User: The target is the Transcription regulator PadR N-terminal domain-containing protein from Candidatus Bathyarchaeota.

Target sequence: MENKFVRQIRRRLVKNFLDTIFLSELKKNQPQSAYALMNLVHRKFGFLISAGTVYALLYSMERKELVKGEISENKRIYRLTKKGKETIDIILKTKEEILQYAKTVF

Starting minibinder: MTLKEKIKKAKELFLEKVKEIVGDLDSYTLDIEYDEVGGLLFIHMKATNNGKPIAFEALINLNTMKIIFLEKYQ

Structure prediction before any mutation:
């Protein structure tokens, strides 16, 4: 059984990296609806994140020109922009450096 | 304008728009979520129209009272 403190740290990590998680998932499989991304977070990490939180984040990412939403078959779907693809590619290239740095923090 | 008043006005705007699309509804419920950082209101509506279930979702900017998107689901 997972320690309550460890579970809280994992939840904080997921919530603080939701934008990166969404970019990474869209790189693998696009387009995706907000509900598909919600379901992925639940299946992969075991956390329920509200539709409102997901839509607000996607709107913010759209304003940053990282994703683009459009209506298809009566639902809103999202794709990476060129900037979004470049951004996630850079993040993935630096992932190992980030992990090594985290080892030194605690 | 207070946050309560902004939410009430945004709900009214949403309902007016829904009426334009499908006319009057038999019944409905609204589930709303406020995002403070963006000043955004998310609305999920479950409704019945002529005995059939429908839903709407919308995202509204509470600072401008503009609908960012509004979508119907059946």
């Amino acid at each position: 059984m997972e320690n309550k403190f460890v579970r809280q740290i994992r939840r904080r990590l997921v919530k603080n990296f939701l934008d990166t998680i969404f970019l990474s998932e869209l790189k693998k499989n696009q387009p995706q609806s907000a509900y598909a991304l919600m379901n992925l977070v639940h299946r992969k990490f075991g956390f329920l994140i509200s539709a409102g939180t997901v839509y607000a984040l996607l709107y913010s990412m759209e304003r940053k020109e990282l994703v683009k939403g459009e209506i298809s078959e009566n639902k809103r779907i999202y794709r990476l922009t060129k900037k979004g693809k470049e951004t996630i590619d850079i993040i993935l290239k630096t992932k190992e450096e980030i992990l090594q740095y985290a080892k030194t923090v605690f | 304008m207070t946050l309560k008043e902004k939410i009430k006005k945004a709900k009214e705007l949403f309902l007016e728009k829904v009426k334009e699309i499908v006319g009057d509804l038999d019944s409905y419920t609204l589930d709303i979520e406020y995002d403070e950082v963006g000043g955004l209101l998310f609305i999920h509506m479950k409704a019945t129209n002529n005995g059939k279930p429908i839903a709407f979702e919308a995202l509204i900017n509470l600072n401008t009272m503009k609908i960012i998107f509004l979508e119907k689901y059946q």

Advisor: Every structure and effect described here is a computed prediction, with no experiment to confirm it.

User: Should L59->A, on the binder's third strand, be considered a predicted downgrade from the starting design?

Advisor: Yes, a downgrade. The binder's L59 rests against the target's Y55 and Y59, and with alanine the complex has no reliable placement. A lone methyl group probably cannot cover those rings, so leucine stays.

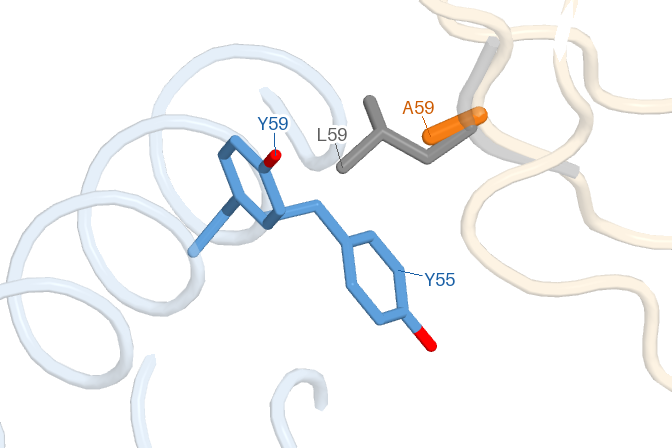
L59->A laid onto the earlier design's pose beside target Y55 and Y59, with the old side chain gray, the new one orange and target residues blue. These views use one predicted model apiece and draw its polar contacts as dashes; the discussion ignores those that don't recur across predictions.

User: Is predicted binding worse or better with G38->Q, in a binder loop?

Advisor: Far better. Glycine makes no lasting contact, whereas glutamine hydrogen-bonds to the backbone of target A56 and lies against target Y59 and S60. Its reach and polar tip seem to put an idle position to work. This variant becomes the parent, the design that further swaps build on.

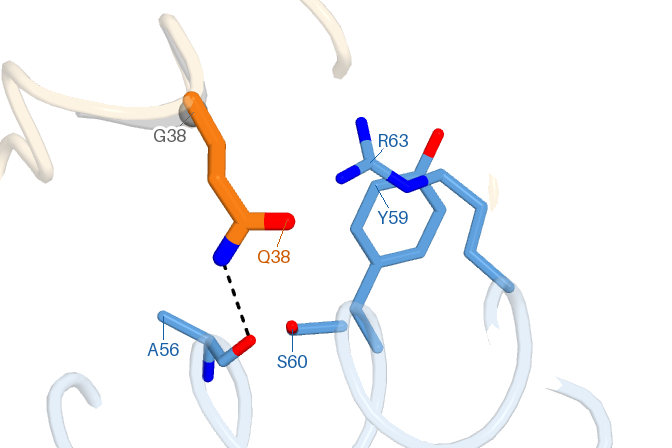
G38->Q with target A56, Y59, S60 and R63.

User: Would F42->L, on the second strand, be expected to bind weaker or stronger than the parent?

Advisor: Much weaker, most likely. The binder's F42 covers target A51, G52 and Y55, and the leucine variant cannot be placed with confidence. Alanine and glycine leave the target helix exposed, which may suit a broad, flat ring. F42 stays.

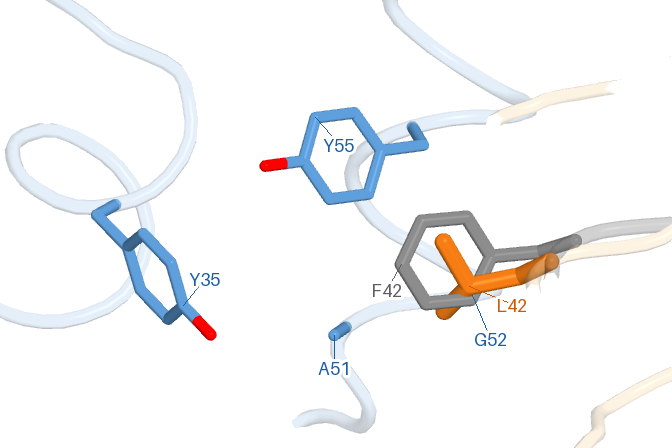
F42->L with target Y35, A51, G52 and Y55.

User: Tell me whether Q38->H, back in the loop, gains or loses predicted affinity.

Advisor: It loses affinity. Histidine still touches target S60 but gives up the backbone hydrogen bond to A56 and the contact with Y59. The shorter, stiffer side chain apparently cannot follow glutamine's path, and the parent keeps Q38.

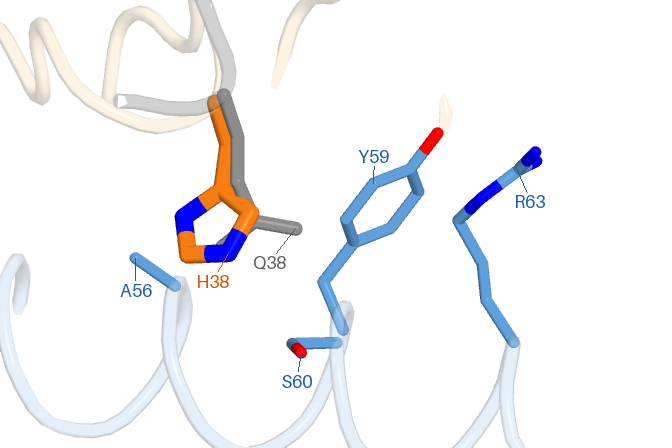
Q38->H with target A56, Y59, S60 and R63.

User: Does F42->I count as a predicted downgrade?

Advisor: Yes, a large one. Like leucine, isoleucine leaves the binder's position uncertain, where phenylalanine sits over target A51, G52 and Y55. Being hydrophobic and comfortable in a strand is apparently no substitute for the ring, so F42 remains.

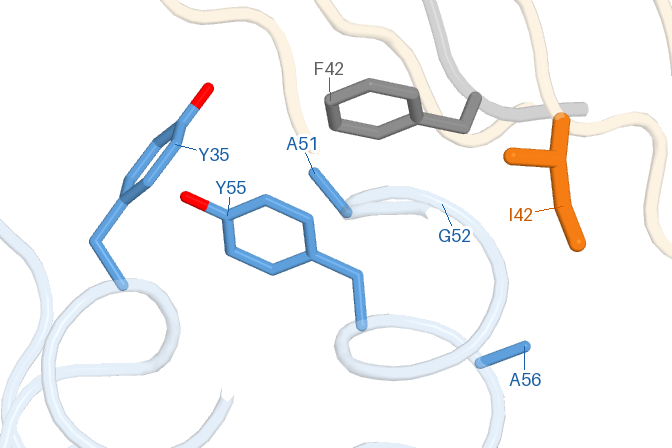
F42->I with target Y35, A51, G52, Y55 and A56.

User: Is modelled binding worse or better with E57->W, on the third strand?

Advisor: Worse. The binder's E57 hydrogen-bonds to target Y35 and Y55 and leans on Y35. Tryptophan touches both rings but makes neither bond. The binder's E71 picks up a hydrogen bond to target Y55 and a contact with K75, yet that seems not to replace a carboxylate serving both hydroxyls. E57 stays.

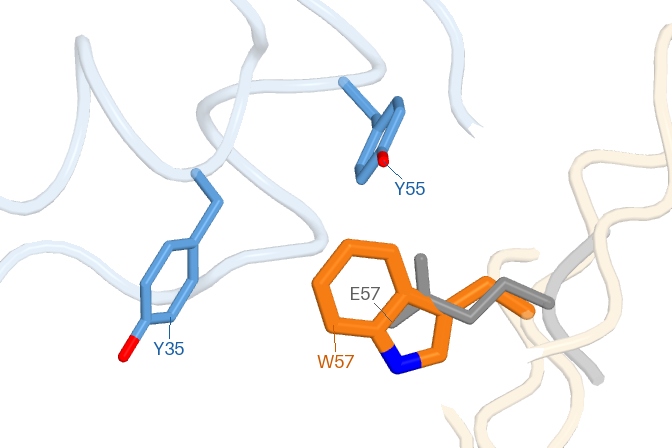
E57->W with target Y35 and Y55.

User: Would L59->Y be predicted to bind weaker or stronger?

Advisor: Much weaker. The binder's leucine nestles against target Y59, while a tyrosine in its place gives no dependable arrangement of the complex. With alanine also losing, the site seems to need a particular fit, which extra bulk does not supply. The swap is dropped.

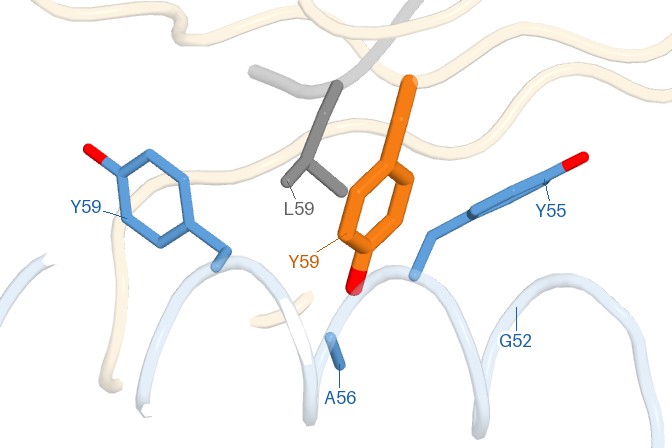
L59->Y with target G52, Y55, A56 and Y59.

User: Does Y73->H, on the fourth strand, gain or lose computed affinity?

Advisor: It gains affinity and becomes the parent. Either ring only grazes target Y35. Elsewhere, the binder's E71 trades contacts with target I71 and R76 for one with K75, and its E57 loses the hydrogen bond to target Y55. These shifts do not explain the gain.

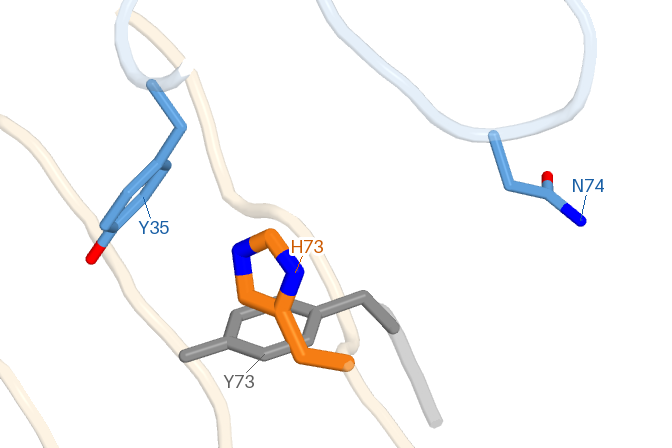
Y73->H with target Y35 and N74.

User: Should V22->I, in the binder's first helix, be seen as a predicted step down?

Advisor: No, essentially a lateral move. Neither side chain holds a contact with the target, so the extra carbon probably has little to act on. The parent keeps V22.

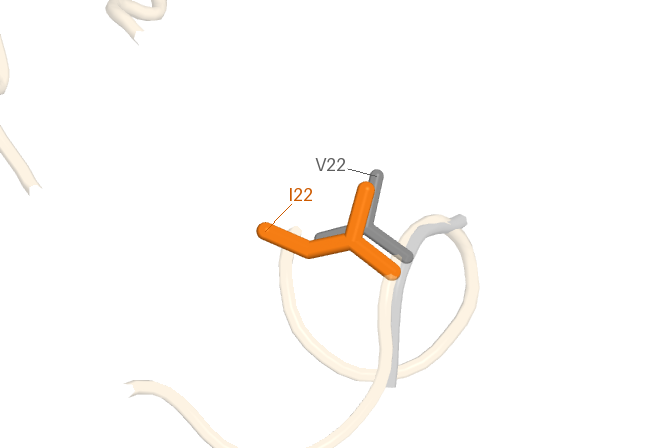
V22->I, with no target residue close enough to draw.

User: Is binding expected to be worse or better with L59->I?

Advisor: Far worse. Leucine lies against target Y55 and Y59, and its isomer yields no trustworthy binding position. The two have the same size, so shape is the likely issue: isoleucine branches closer to the backbone. L59 stays.

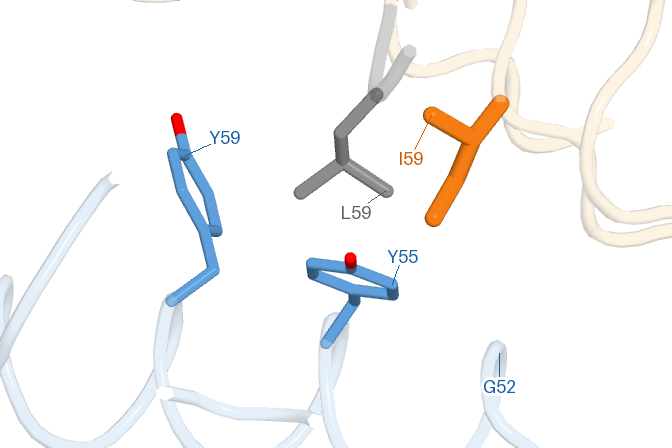
L59->I with target G52, Y55 and Y59.

User: Would L40->V, on the second strand, bind weaker or stronger in the model?

Advisor: Stronger, most likely, and it becomes the parent. Valine touches target A56 and Y59, just as leucine does, but its neighbours adjust. The binder's Q38 now rests on A56 instead of bonding to its backbone, and E57 regains its hydrogen bond to target Y55. The binder's E71 returns to target I71, losing K75 and a backbone bond to R76. A smaller, strand-friendly side chain may let the surfaces settle together.

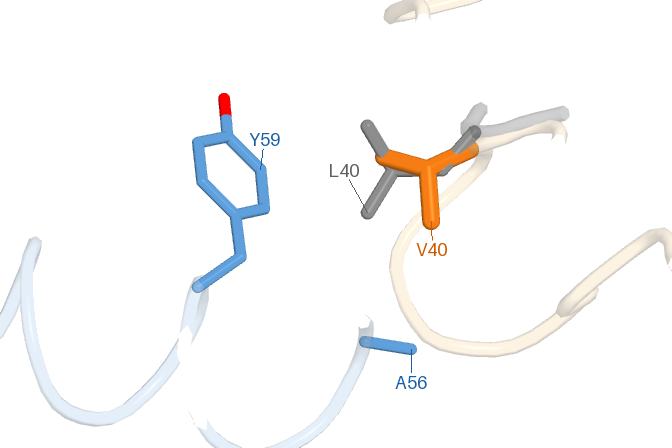
L40->V with target A56 and Y59.

User: Tell me whether F69->H, on the fourth strand, is predicted to gain or lose affinity.

Advisor: It loses a great deal. Histidine still meets target Y55 and R76, and the binder's E71 gains a hydrogen bond to Y55. However, E71 no longer rests on target I71 and R76, nor the binder's Q38 on A56. Phenylalanine's larger, nonpolar face probably suits the tyrosine and arginine better, so F69 is kept.

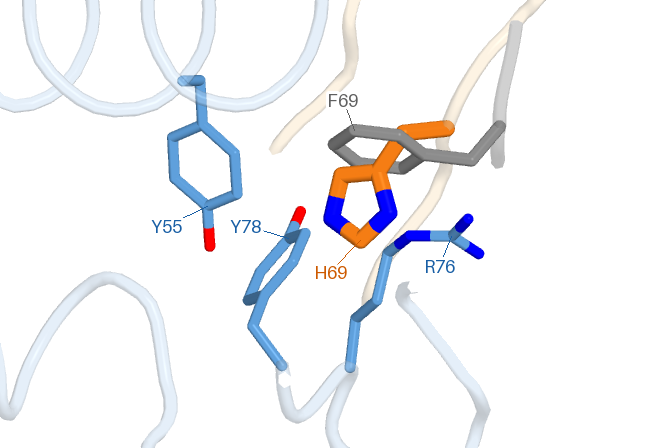
F69->H with target Y55, R76 and Y78.

User: Is T2->N, in the binder's opening loop, a predicted downgrade?

Advisor: No, it comes out about level. Neither small polar residue engages the target in any lasting way, and T2 stays.

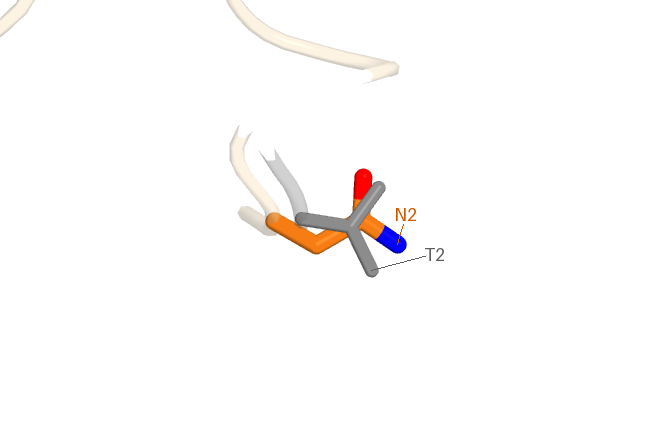
T2->N, with no target residue near enough to show.

User: Is computed binding worse or better with E57->A?

Advisor: Worse. Alanine loses the hydrogen bonds to target Y35 and Y55 and makes no stable contact. The binder's E71 bonds to target Y55 and the R76 backbone and touches K75, but gives up I71 and its salt bridge with R76. Since both a large and a small replacement lose, glutamate's hydrogen bonds probably matter. E57 remains.

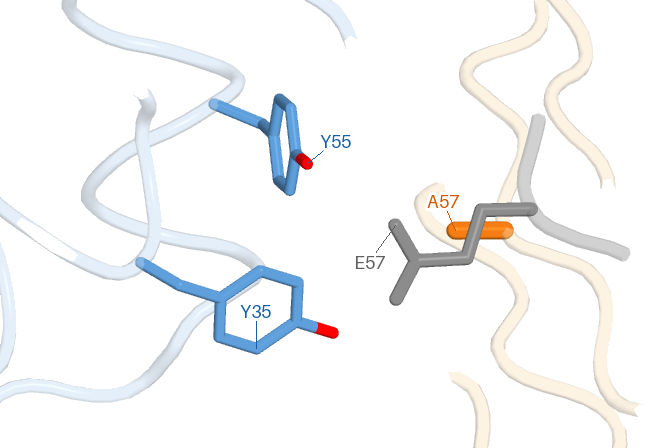
E57->A with target Y35 and Y55.

User: Would E71->D, on the fourth strand, be expected to bind weaker or stronger?

Advisor: Stronger, most likely, making it the new parent. Aspartate keeps the contact with target I71 and the salt bridge with R76, though it no longer lies along that arginine. The binder's H73 gains a hydrogen bond to the backbone of target N74. The shorter acid may let this edge fit more neatly.

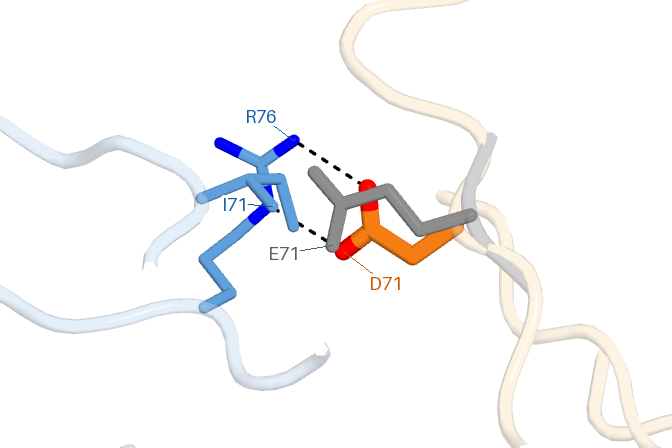
E71->D with target I71 and R76.

User: Does H73->M gain or lose predicted affinity?

Advisor: Neither; it is about unchanged. Methionine gives up the backbone bond to target N74 and merely brushes Y35, which suggests that the bond contributes little. The parent keeps H73.

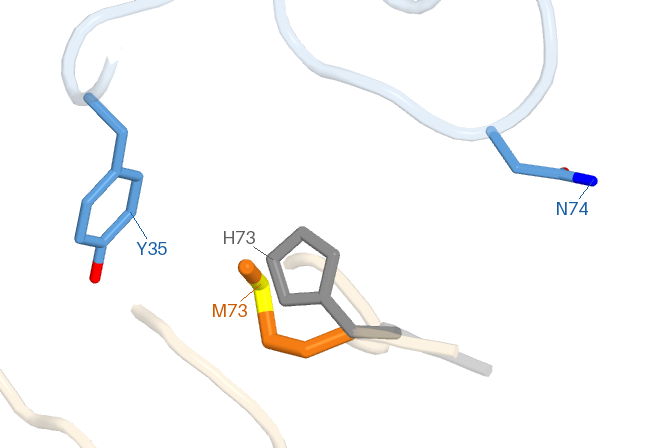
H73->M with target Y35 and N74.

User: Should D71->F be considered a downgrade in the predictions?

Advisor: No, essentially a lateral move. The salt bridge with target R76 disappears, as does the bond from the binder's H73 to N74, but phenylalanine spreads across target I71, N74, K75 and R76. Broader contact seems to offset the lost charge pairing. D71 stays.

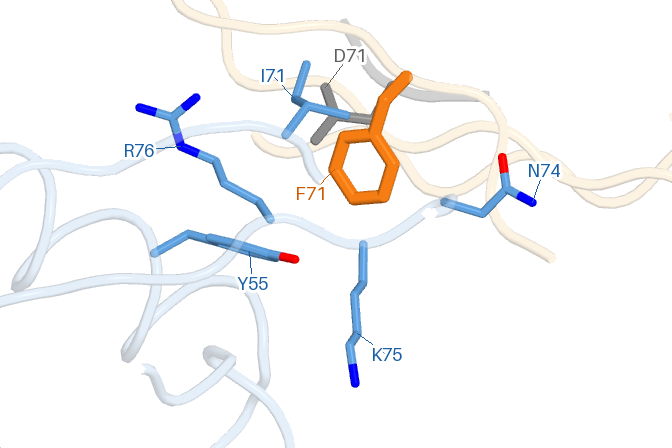
D71->F with target Y55, I71, N74, K75 and R76.

User: Is predicted binding worse or better with K17->R, in the first helix?

Advisor: Neither. The swap preserves the positive charge, and neither residue keeps hold of the target. K17 stays.

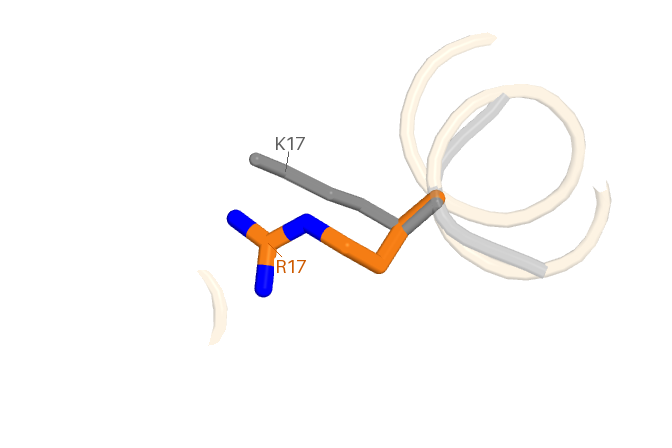
K17->R, with no target residue close enough to draw.

User: Which design comes out best overall?

Advisor: The one carrying G38->Q, Y73->H, L40->V and E71->D. It is predicted to bind far better than the start, with a confidently modelled interface.

Final sequence: MTLKEKIKKAKELFLEKVKEIVGDLDSYTLDIEYDEVQGVLFIHMKATNNGKPIAFEALINLNTMKIIFLDKHQ

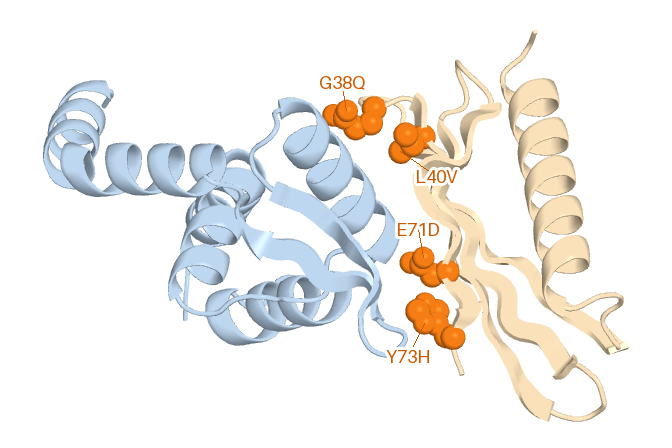
The whole final complex, with the target pale blue, the binder pale orange and side chains that differ from the start as orange spheres.

User: What does this target want from a binder?

Advisor: The predictions favor a sheet with closely fitted nonpolar side chains against the target helix bearing Y55 and Y59. The binder's F42 covers target A51, G52 and Y55, its L59 meets both tyrosines, and its F69 lies against Y55 and R76. Compact valine is preferred to leucine at binder position 40, over target A56 and Y59.

Around that core, the predictions favor polar side chains with the right reach. Glutamine at binder position 38 brings the large gain, and in the final model it touches target A56 and S60 and hydrogen-bonds to R63. Glutamate at 57 bonds to target Y35 and Y55. The binder's E33, D35, N61 and I68 also make contact, but their importance is untested.

There is more freedom at the edge. Binder position 71 does about equally well with aspartate or phenylalanine, and 73 with histidine or methionine, while conservative swaps at 2, 17 and 22 make little predicted difference. The changes to avoid are leucine or isoleucine at 42, histidine at 69, glycine or histidine at 38, losing the carboxylate at 57, and shrinking, enlarging or rebranching the leucine at 59.